A nanobody against a Roseiarcaceae lipocalin-like protein

The target is a lipocalin-like domain-containing protein from Roseiarcaceae bacterium H3SJ34-1.

Target sequence: MGQDSSLRARFYGTWKLIGVDRMDPASGDKLGAGAVQTGFICYTDESRVMVLICRQEPDGSEPVFTSYAGSWHIEGDAVIHTVEMATRKPWVGTRQVRHFTFEGNRLILTPPTSHDFNHNKITQRSLTWEKVSQAR

Starting nanobody, numbered sequentially along the chain: QVQLQESGGGLVQPGGSLRLSCAASGSTFTVFNSGWYRQVPGKERELVATILDSGATFFADSARGRFTISRGNAKNTVYLQMNNLKPEDTAVYYCWSDIFSGKLRFTWGQGTQVTVSS

Modelled complex:
């Protein structure tokens, strides 16, 4: 059981989603804001990961929650979430690959590019997480 | 370091066919999503086709029904089969891929010229 204990320890704790940036990776152009997203991700020293994301559409429709939980480990500059349970059944048993960078007390996670059906474009998303401060 | 290499471009008459290939090479890597853009001189790049790591495919309206996108068994090669080609399809075609090899990187090829002319 080998772990990079220093790097792993940087993940431990509860993180709150504070921003989602979207870009066209071919042009480098920033894309406009979509639905408001909030959420939490928790990493434990027992290699457990838990994700809850709430998406609120600008049109005022009911918020949609997406959640999954499973195990995690680090491969190079990516954190791998191996999904054991999820609100979306096809996600169970999959590897959710996230490129990560740390910037101060923030963790930036970037999934692989996606197709934007509405605009027929490639979209790359970066999710910025901030560790929840504890009182005193 | 992983590189992408396009091939299969060339000169073809209207109504003809071409098959473009895009091969990823380098040390150990995994390819996730891939696709093709094209660029006509003086115009913005146009997304032509996308294939997800799941195998799902998507096409621009201008390509739907005429083009198909697929992968080789090892996912190291992406193909664009272009049938019933029209002069409007003349462009430089670029493949792209998300490639993981210790890092997840969006990678472009160098492009291959397709010319449809009688």
């Amino acid at each position: 059981m080998g772990q990079d204990s220093s790097l792993r320890a940087r993940f431990y704790g509860t993180w709150k989603l504070i921003g989602v940036d979207r870009m066209d990776p071919a042009s480098g152009d920033k894309l406009g804001a979509g639905a408001v997203q909030t959420g939490f991700i928790c990493y434990t020293d027992e290699s457990r990961v838990m994700v809850l994301i709430c998406r609120q559409e600008p049109d005022g429709s009911e918020p949609v929650f997406t959640s999954y939980a499973g195990s995690w480990h680090i491969e190079g500059d990516a954190v791998i979430h191996t999904v054991e349970m999820a609100t979306r059944k096809p996600w169970v048993g999959t590897r959710q690959v996230r490129h990560f960078t740390f910037e101060g007390n923030r963790l930036i996670l970037t999934p692989p590019t996606s197709h934007d059906f509405n605009h027929n474009k490639i979209t790359q998303r970066s999710l910025t997480w901030e560790k929840v401060s504890q009182a005193r | 370091q992983v590189q992408l290499q396009e091939s299969g471009g060339g000169l073809v008459q209207p109504g003809g066919s071409l098959r473009l290939s895009c091969a990823a090479s380098g040390s150990t890597f995994t390819v996730f999503n891939s696709g093709w853009y094209r660029q006509v001189p003086g115009k913005e790049r146009e997304l032509v086709a996308t294939i997800l790591d799941s195998g799902a495919t998507f096409f621009a309206d201008s390509a739907r029904g005429r083009f198909t996108i697929s992968r080789g068994n090892a996912k190291n090669t992406v193909y664009l089969q272009m049938n019933n080609l029209k002069p409007e399809d003349t462009a430089v075609y670029y493949c792209w891929s998300d490639i993981f090899s210790g890092k997840l990187r969006f990678t472009w090829g160098q492009g291959t010229q397709v010319t449809v002319s009688s």

All structures and binding outcomes here are computed predictions, and none has been measured.

Round 1. For the K103H, F106S variant, we'd expect binding to be much weaker than that of the starting design, our incumbent. In CDR3, Lys103 only grazes target Asp77, but Phe106 lies against target Pro25, Thr113 and Ile122. Serine is too small and polar to cover that patch, which may explain the loss, although the variant cannot be placed reliably and the changes are not separated.

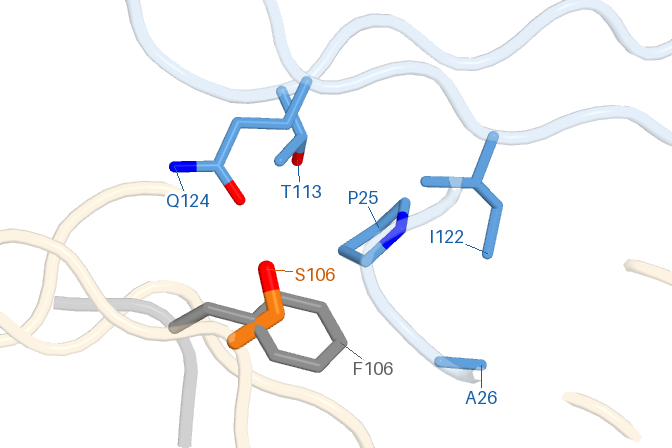
F106S near target Pro25, Thr113 and Ile122, with the old side chain gray, the new one orange and target residues blue. Each close-up shows one of several predicted models, with close polar atoms joined by dashes; the description keeps to bonds found in a majority of the models.

Round 2. N33L with G102I and L104R leads to a large predicted loss of affinity, and the incumbent stays. Asn33 in CDR1 hydrogen-bonds to the backbone of target Thr113, which a leucine side chain cannot do. In CDR3, isoleucine adds bulk where Gly102 skims target Asp77, and arginine brings charge where Leu104 meets target Pro112. Any of these could hurt, and no trustworthy complex emerges to show which.

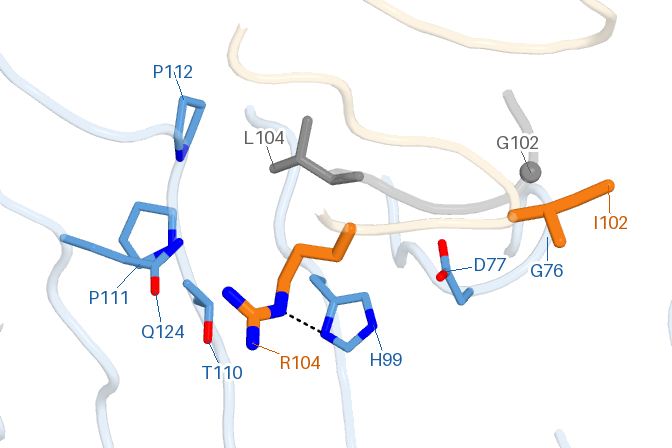
L104R and G102I near target Asp77, His99 and Pro112.

Round 3. Introduced into the incumbent, F58H and F100L produce a predicted gain in binding, and both are carried forward. In CDR2, His58 keeps the phenylalanine's contact with target Phe117 but gives up target His115. Leu100 in CDR3 rests on target Ala78, as the larger ring did. Neither site obviously explains the gain, though a new salt bridge between framework Arg45 and target Asp24 may contribute.

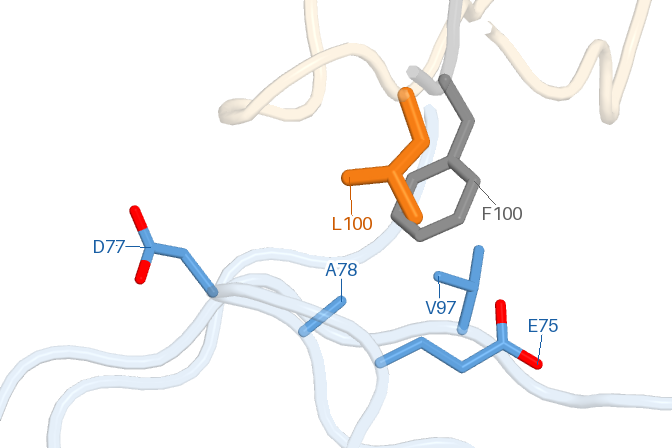
F100L beside target Glu75, Asp77, Ala78 and Val97.

Round 4. With T50I, H58N and L104R, we'd expect much weaker binding than the incumbent's, so none is kept. Thr50 and His58 in CDR2 both touch target Phe117, and the changes remove a hydroxyl from one and the ring from the other. Arginine again replaces Leu104, which here contacts target His99 and Pro112. Its recurrence makes it a suspect, but it never appears alone, and the variant's placement is uncertain.

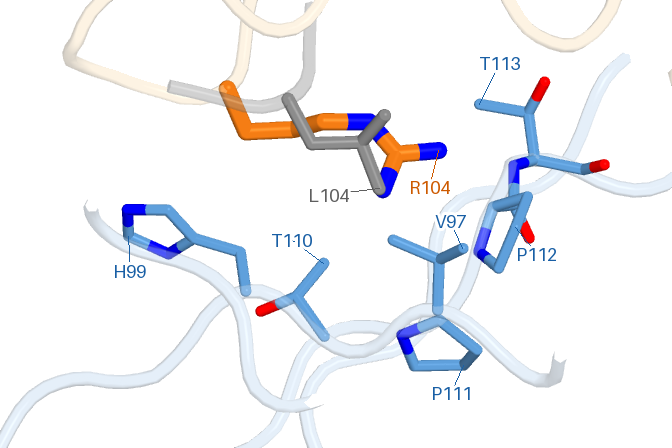
L104R among target Val97, His99, Pro112 and Thr113.

Round 5. F59I, G102N and L104F leave predicted affinity about level, and the incumbent stands. Phe104 spreads across target Val97, Pro111 and Pro112, where leucine met His99 and Pro112. Asn102 makes a backbone hydrogen bond to target His99, while Ile59 in CDR2 loses a marginal contact with target Phe117. Binder Phe32 gains target Pro112, and Asn33 hydrogen-bonds to target Thr113. However, the Arg45 salt bridge goes, as do framework Leu47's contacts with target Phe117 and Ile122, so gains and losses plausibly cancel.

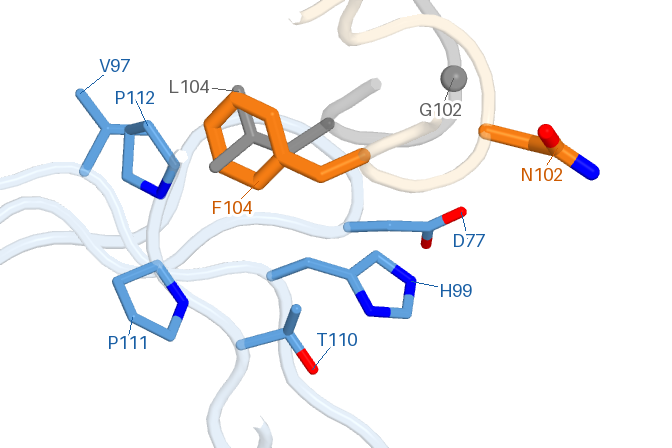
L104F and G102N near target Val97, His99, Pro111 and Pro112.

Round 6. Adding F32L, D98E and L100F to the incumbent produces a large predicted loss in binding, and all are dropped. Phe32 in CDR1 sits on target Val97, and leucine offers less surface. Asp98 in CDR3 hydrogen-bonds to both the backbone and side chain of target Thr113, an arrangement the longer glutamate might strain. Phenylalanine returns to the binder position facing target Ala78. Without a dependable model, the cause stays open.

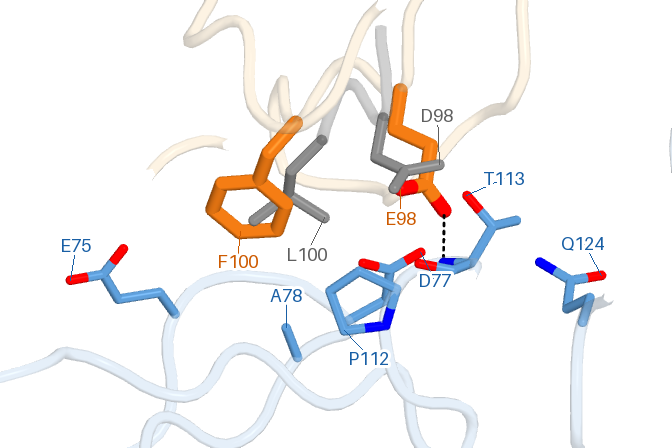
D98E and L100F near target Ala78, Pro112 and Thr113.

Round 7. For H58V, L100N and F106Y, we'd expect binding far weaker than the incumbent's, which remains in place. Valine removes the ring that meets target Phe117, and asparagine puts a polar amide against the methyl of target Ala78. Tyrosine adds a hydroxyl to the ring lying on target Pro25, Thr113 and Ile122. Each could spoil a largely nonpolar contact, but the variant has no convincing placement to inspect.

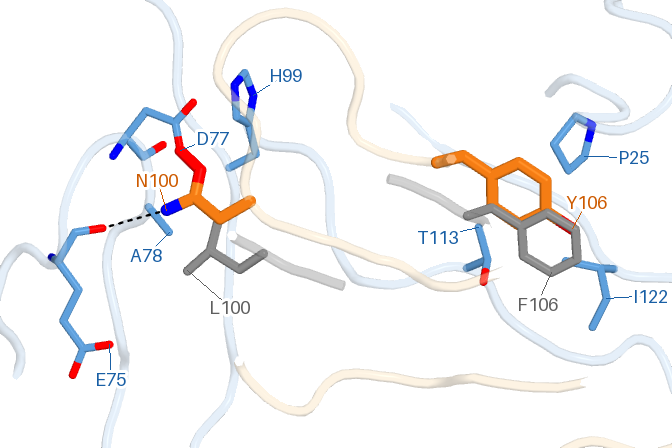
F106Y and L100N with target Pro25, Ala78, Thr113 and Ile122.

Round 8. F32Y, S54D and F106K bring a steep predicted drop in affinity and are not retained. Phe32 gains a hydroxyl by target Val97, and Ser54 in CDR2, which touches target Thr94, becomes charged. Lysine replaces Phe106 over target Pro25 and Ile122, where burying a charge should be costly. That fits the earlier serine and tyrosine results, though here too the bound arrangement is unresolved.

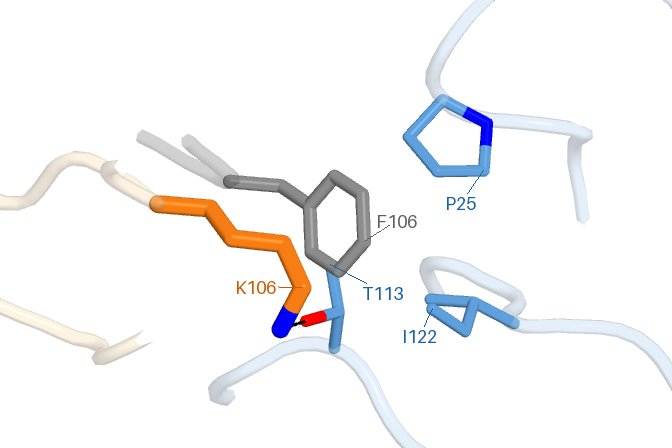
F106K facing target Pro25, Thr113 and Ile122.

Round 9. Placed in the incumbent, T30Y, D53N and L100I produce a large predicted loss in binding, so the incumbent holds. Thr30 in CDR1 has no consistent partner, Asp53 in CDR2 only brushes target Arg95, and Leu100 contacts target Ala78. Neutralizing the aspartate could remove an attraction, and isoleucine's branching could alter the loop. Still, these contacts do not explain so large a loss, and the variant cannot be positioned with confidence.

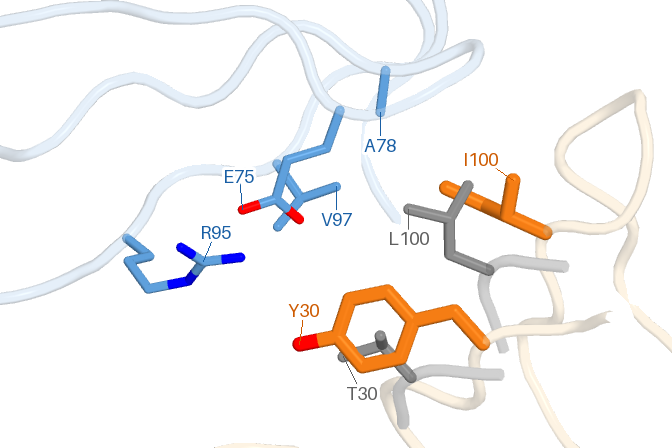
L100I and T30Y near target Ala78, Arg95 and Val97.

Round 10. For F32W, W96E and L104Y, we'd expect much weaker binding, and the incumbent is unchanged. Trp96 in CDR3 lies against target His115, and glutamate swaps that broad ring for a charge. The other changes add bulk against target Val97 and against target His99 and Pro112. No reliable complex results. Since Phe104 was accommodated in round 5, a ring at that position is unlikely to be the whole problem.

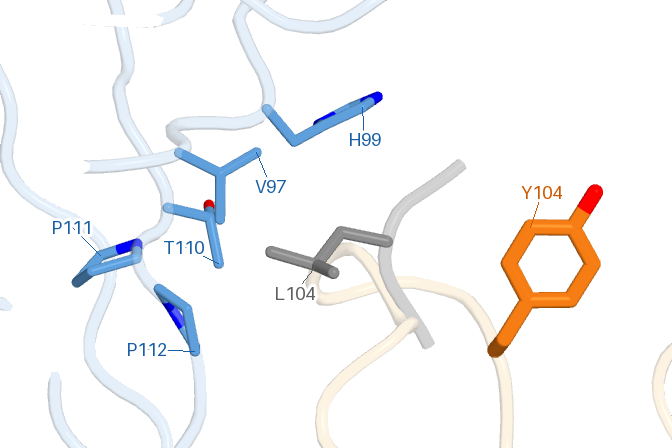
L104Y near target Val97, His99 and Pro112, with the variant overlaid on the earlier design's pose.

Round 11. F32L, D98N and F106L give a predicted affinity gain, and this variant becomes the incumbent. Leu32 still meets target Val97. Asn98 preserves aspartate's hydrogen bonds to target Thr113 without the charge, though it packs only against Pro112. Leu106 keeps target Pro25 but releases Thr113 and Ile122.

The nanobody also resettles. Framework Tyr37 now leans on target Ile122 and hydrogen-bonds to its backbone, and Asn33 bonds to the backbone of target Thr113. The Arg45 salt bridge, Leu47's backbone bond to target Asn120 and Thr50's contact with target Phe117 disappear. Smaller side chains may permit a better overall fit, but no single change can take the credit.

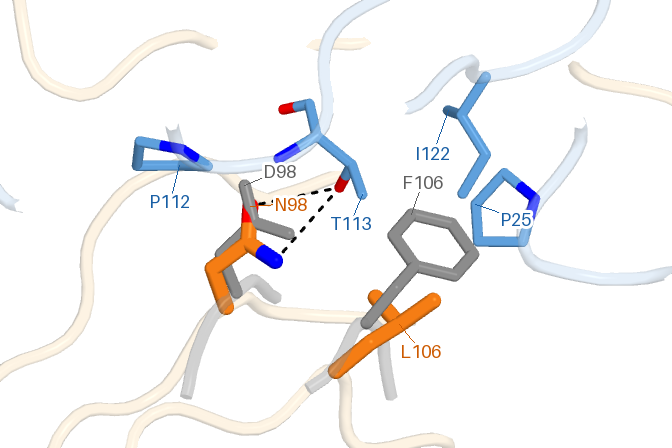
F106L and D98N with target Pro25, Pro112, Thr113 and Ile122.

Round 12. Introduced together, H58F and N98E produce a predicted loss in binding and are set aside. Phe58 touches target His115 and Phe117, just as His58 does in the incumbent. Glu98 keeps the hydrogen bonds to target Thr113 and adds packing there, and framework Glu46 reaches target Asn120. But Arg105 in CDR3 loses its salt bridge to target Asp77. The longer, charged residue may disturb the loop even while its own contacts look sound.

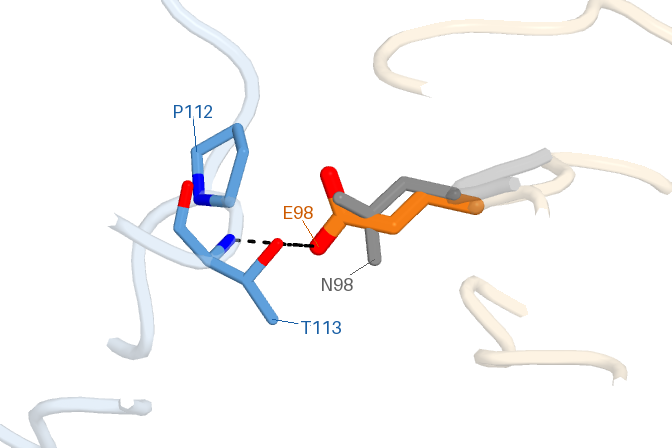
N98E beside target Pro112 and Thr113.

Round 13. For L32F, L52E and H58F, we'd expect binding to be stronger than the incumbent's, and all three go forward. The restored Phe32 covers target Arg95 as well as Val97. Glu52 in CDR2 gives up leucine's contact with target His115 and only skirts Ser114, while Phe58 keeps the histidine's partners. Asn33 gains target Pro112, and Asp53 forms a salt bridge with target Arg95, although framework Lys75 comes close to that same positive charge. Better engagement of Arg95 may account for the gain. H58F appearing here also makes N98E the likelier culprit in round 12.

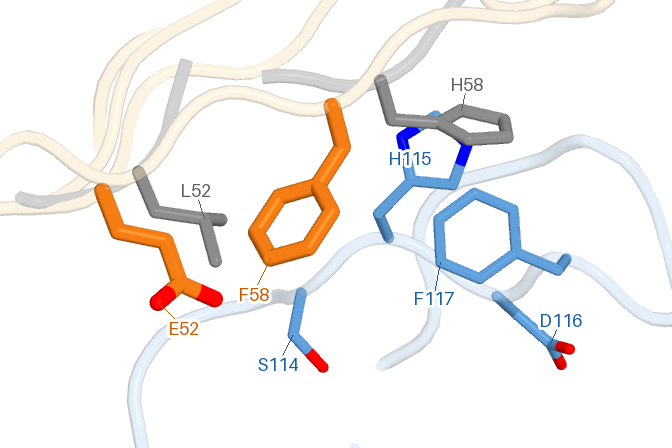
H58F and L52E along target Ser114, His115 and Phe117.

Round 14. F32L with N98D lowers predicted affinity, and the incumbent is retained. Leu32 touches target Val97 and Pro112 but no longer Arg95, while Asp98 keeps the hydrogen bonds to target Thr113. The nanobody moves, bringing Glu46 to target Asn120 and both Leu47 and Thr50 to target Phe117. Leu47 leaves target Lys121, and the Asp53 salt bridge to target Arg95 breaks, though the Lys75 repulsion goes too. Losing the hold on Arg95 could explain the result, as could restoring the charge at binder position 98.

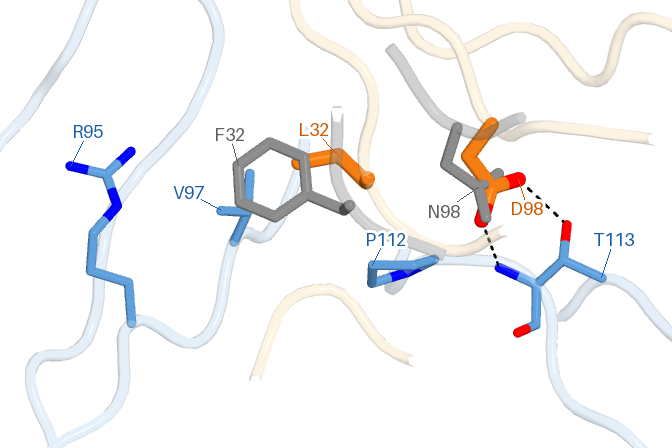
N98D and F32L near target Arg95, Val97, Pro112 and Thr113.

Round 15. Added to the incumbent, N33Y, D53Y and L100R produce a large predicted loss in binding and are discarded. The tyrosines replace Asn33, which bonds to the backbone of target Thr113, and Asp53, the partner of target Arg95. Arginine replaces Leu100 against target Glu75 and Ala78. It might in principle pair with the glutamate, but no credible complex emerges, perhaps because established polar anchors are gone.

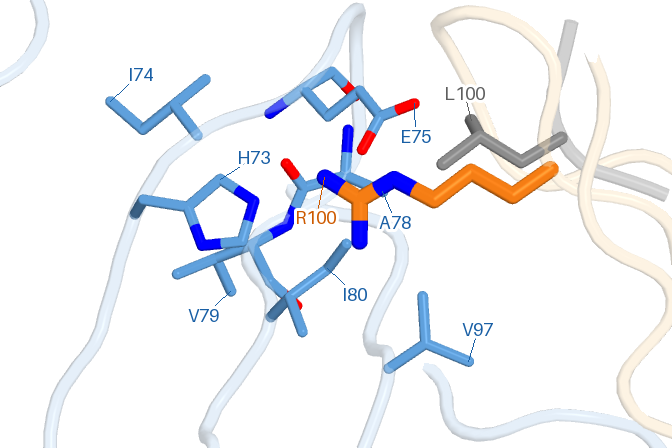
L100R near target Glu75, Ala78 and Ile80, with the variant overlaid on the earlier design's pose.

The best design overall comes from round 13 and differs from the start by L52E, D98N, F100L and F106L. It is predicted to bind much more strongly than the start, with moderate confidence in the modelled interface.

Final sequence: QVQLQESGGGLVQPGGSLRLSCAASGSTFTVFNSGWYRQVPGKERELVATIEDSGATFFADSARGRFTISRGNAKNTVYLQMNNLKPEDTAVYYCWSNILSGKLRLTWGQGTQVTVSS

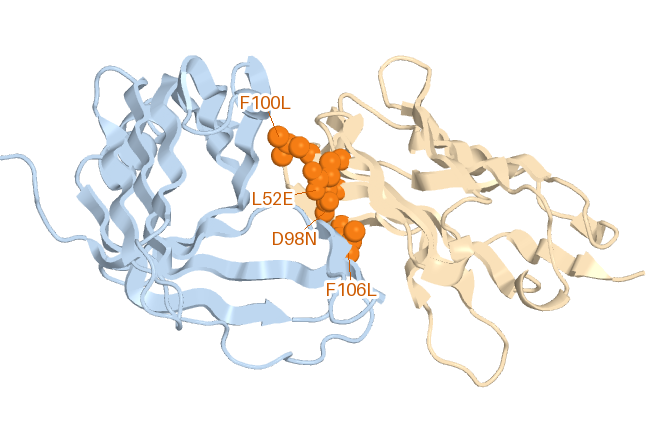
The whole final complex, with the target pale blue, the binder pale orange and side chains that differ from the start as orange spheres.

Because changes always came in groups, the preferences at individual positions are inferences. The predictions favor compact hydrogen-bonding side chains at target Thr113, supplied by binder Asn33 and Asn98. They favor Phe32 over target Val97 and Arg95, with an acid at binder position 53 to pair with that arginine. Target Asp77 is held by the CDR3 backbone at Gly102 and Leu104 and by a salt bridge from Arg105.

The remaining surface mostly suits nonpolar side chains. Leu100 and Leu104 cover target Ala78, with Leu104 also reaching Val97 and His99. Binder Tyr37, Leu47, Trp96, Leu106 and Trp108 gather around target Ile122, with the last two extending to target Pro25 and Ala26. A ring at binder position 58, either phenylalanine or histidine, suits target His115 and Phe117.

The predictions argue against an acid at binder position 98 once asparagine is in place, against polar or charged residues at 96, 100 and 106, and against arginine at 104. Variants that give up Asn33, Asp53 or the ring at 58 also fare poorly.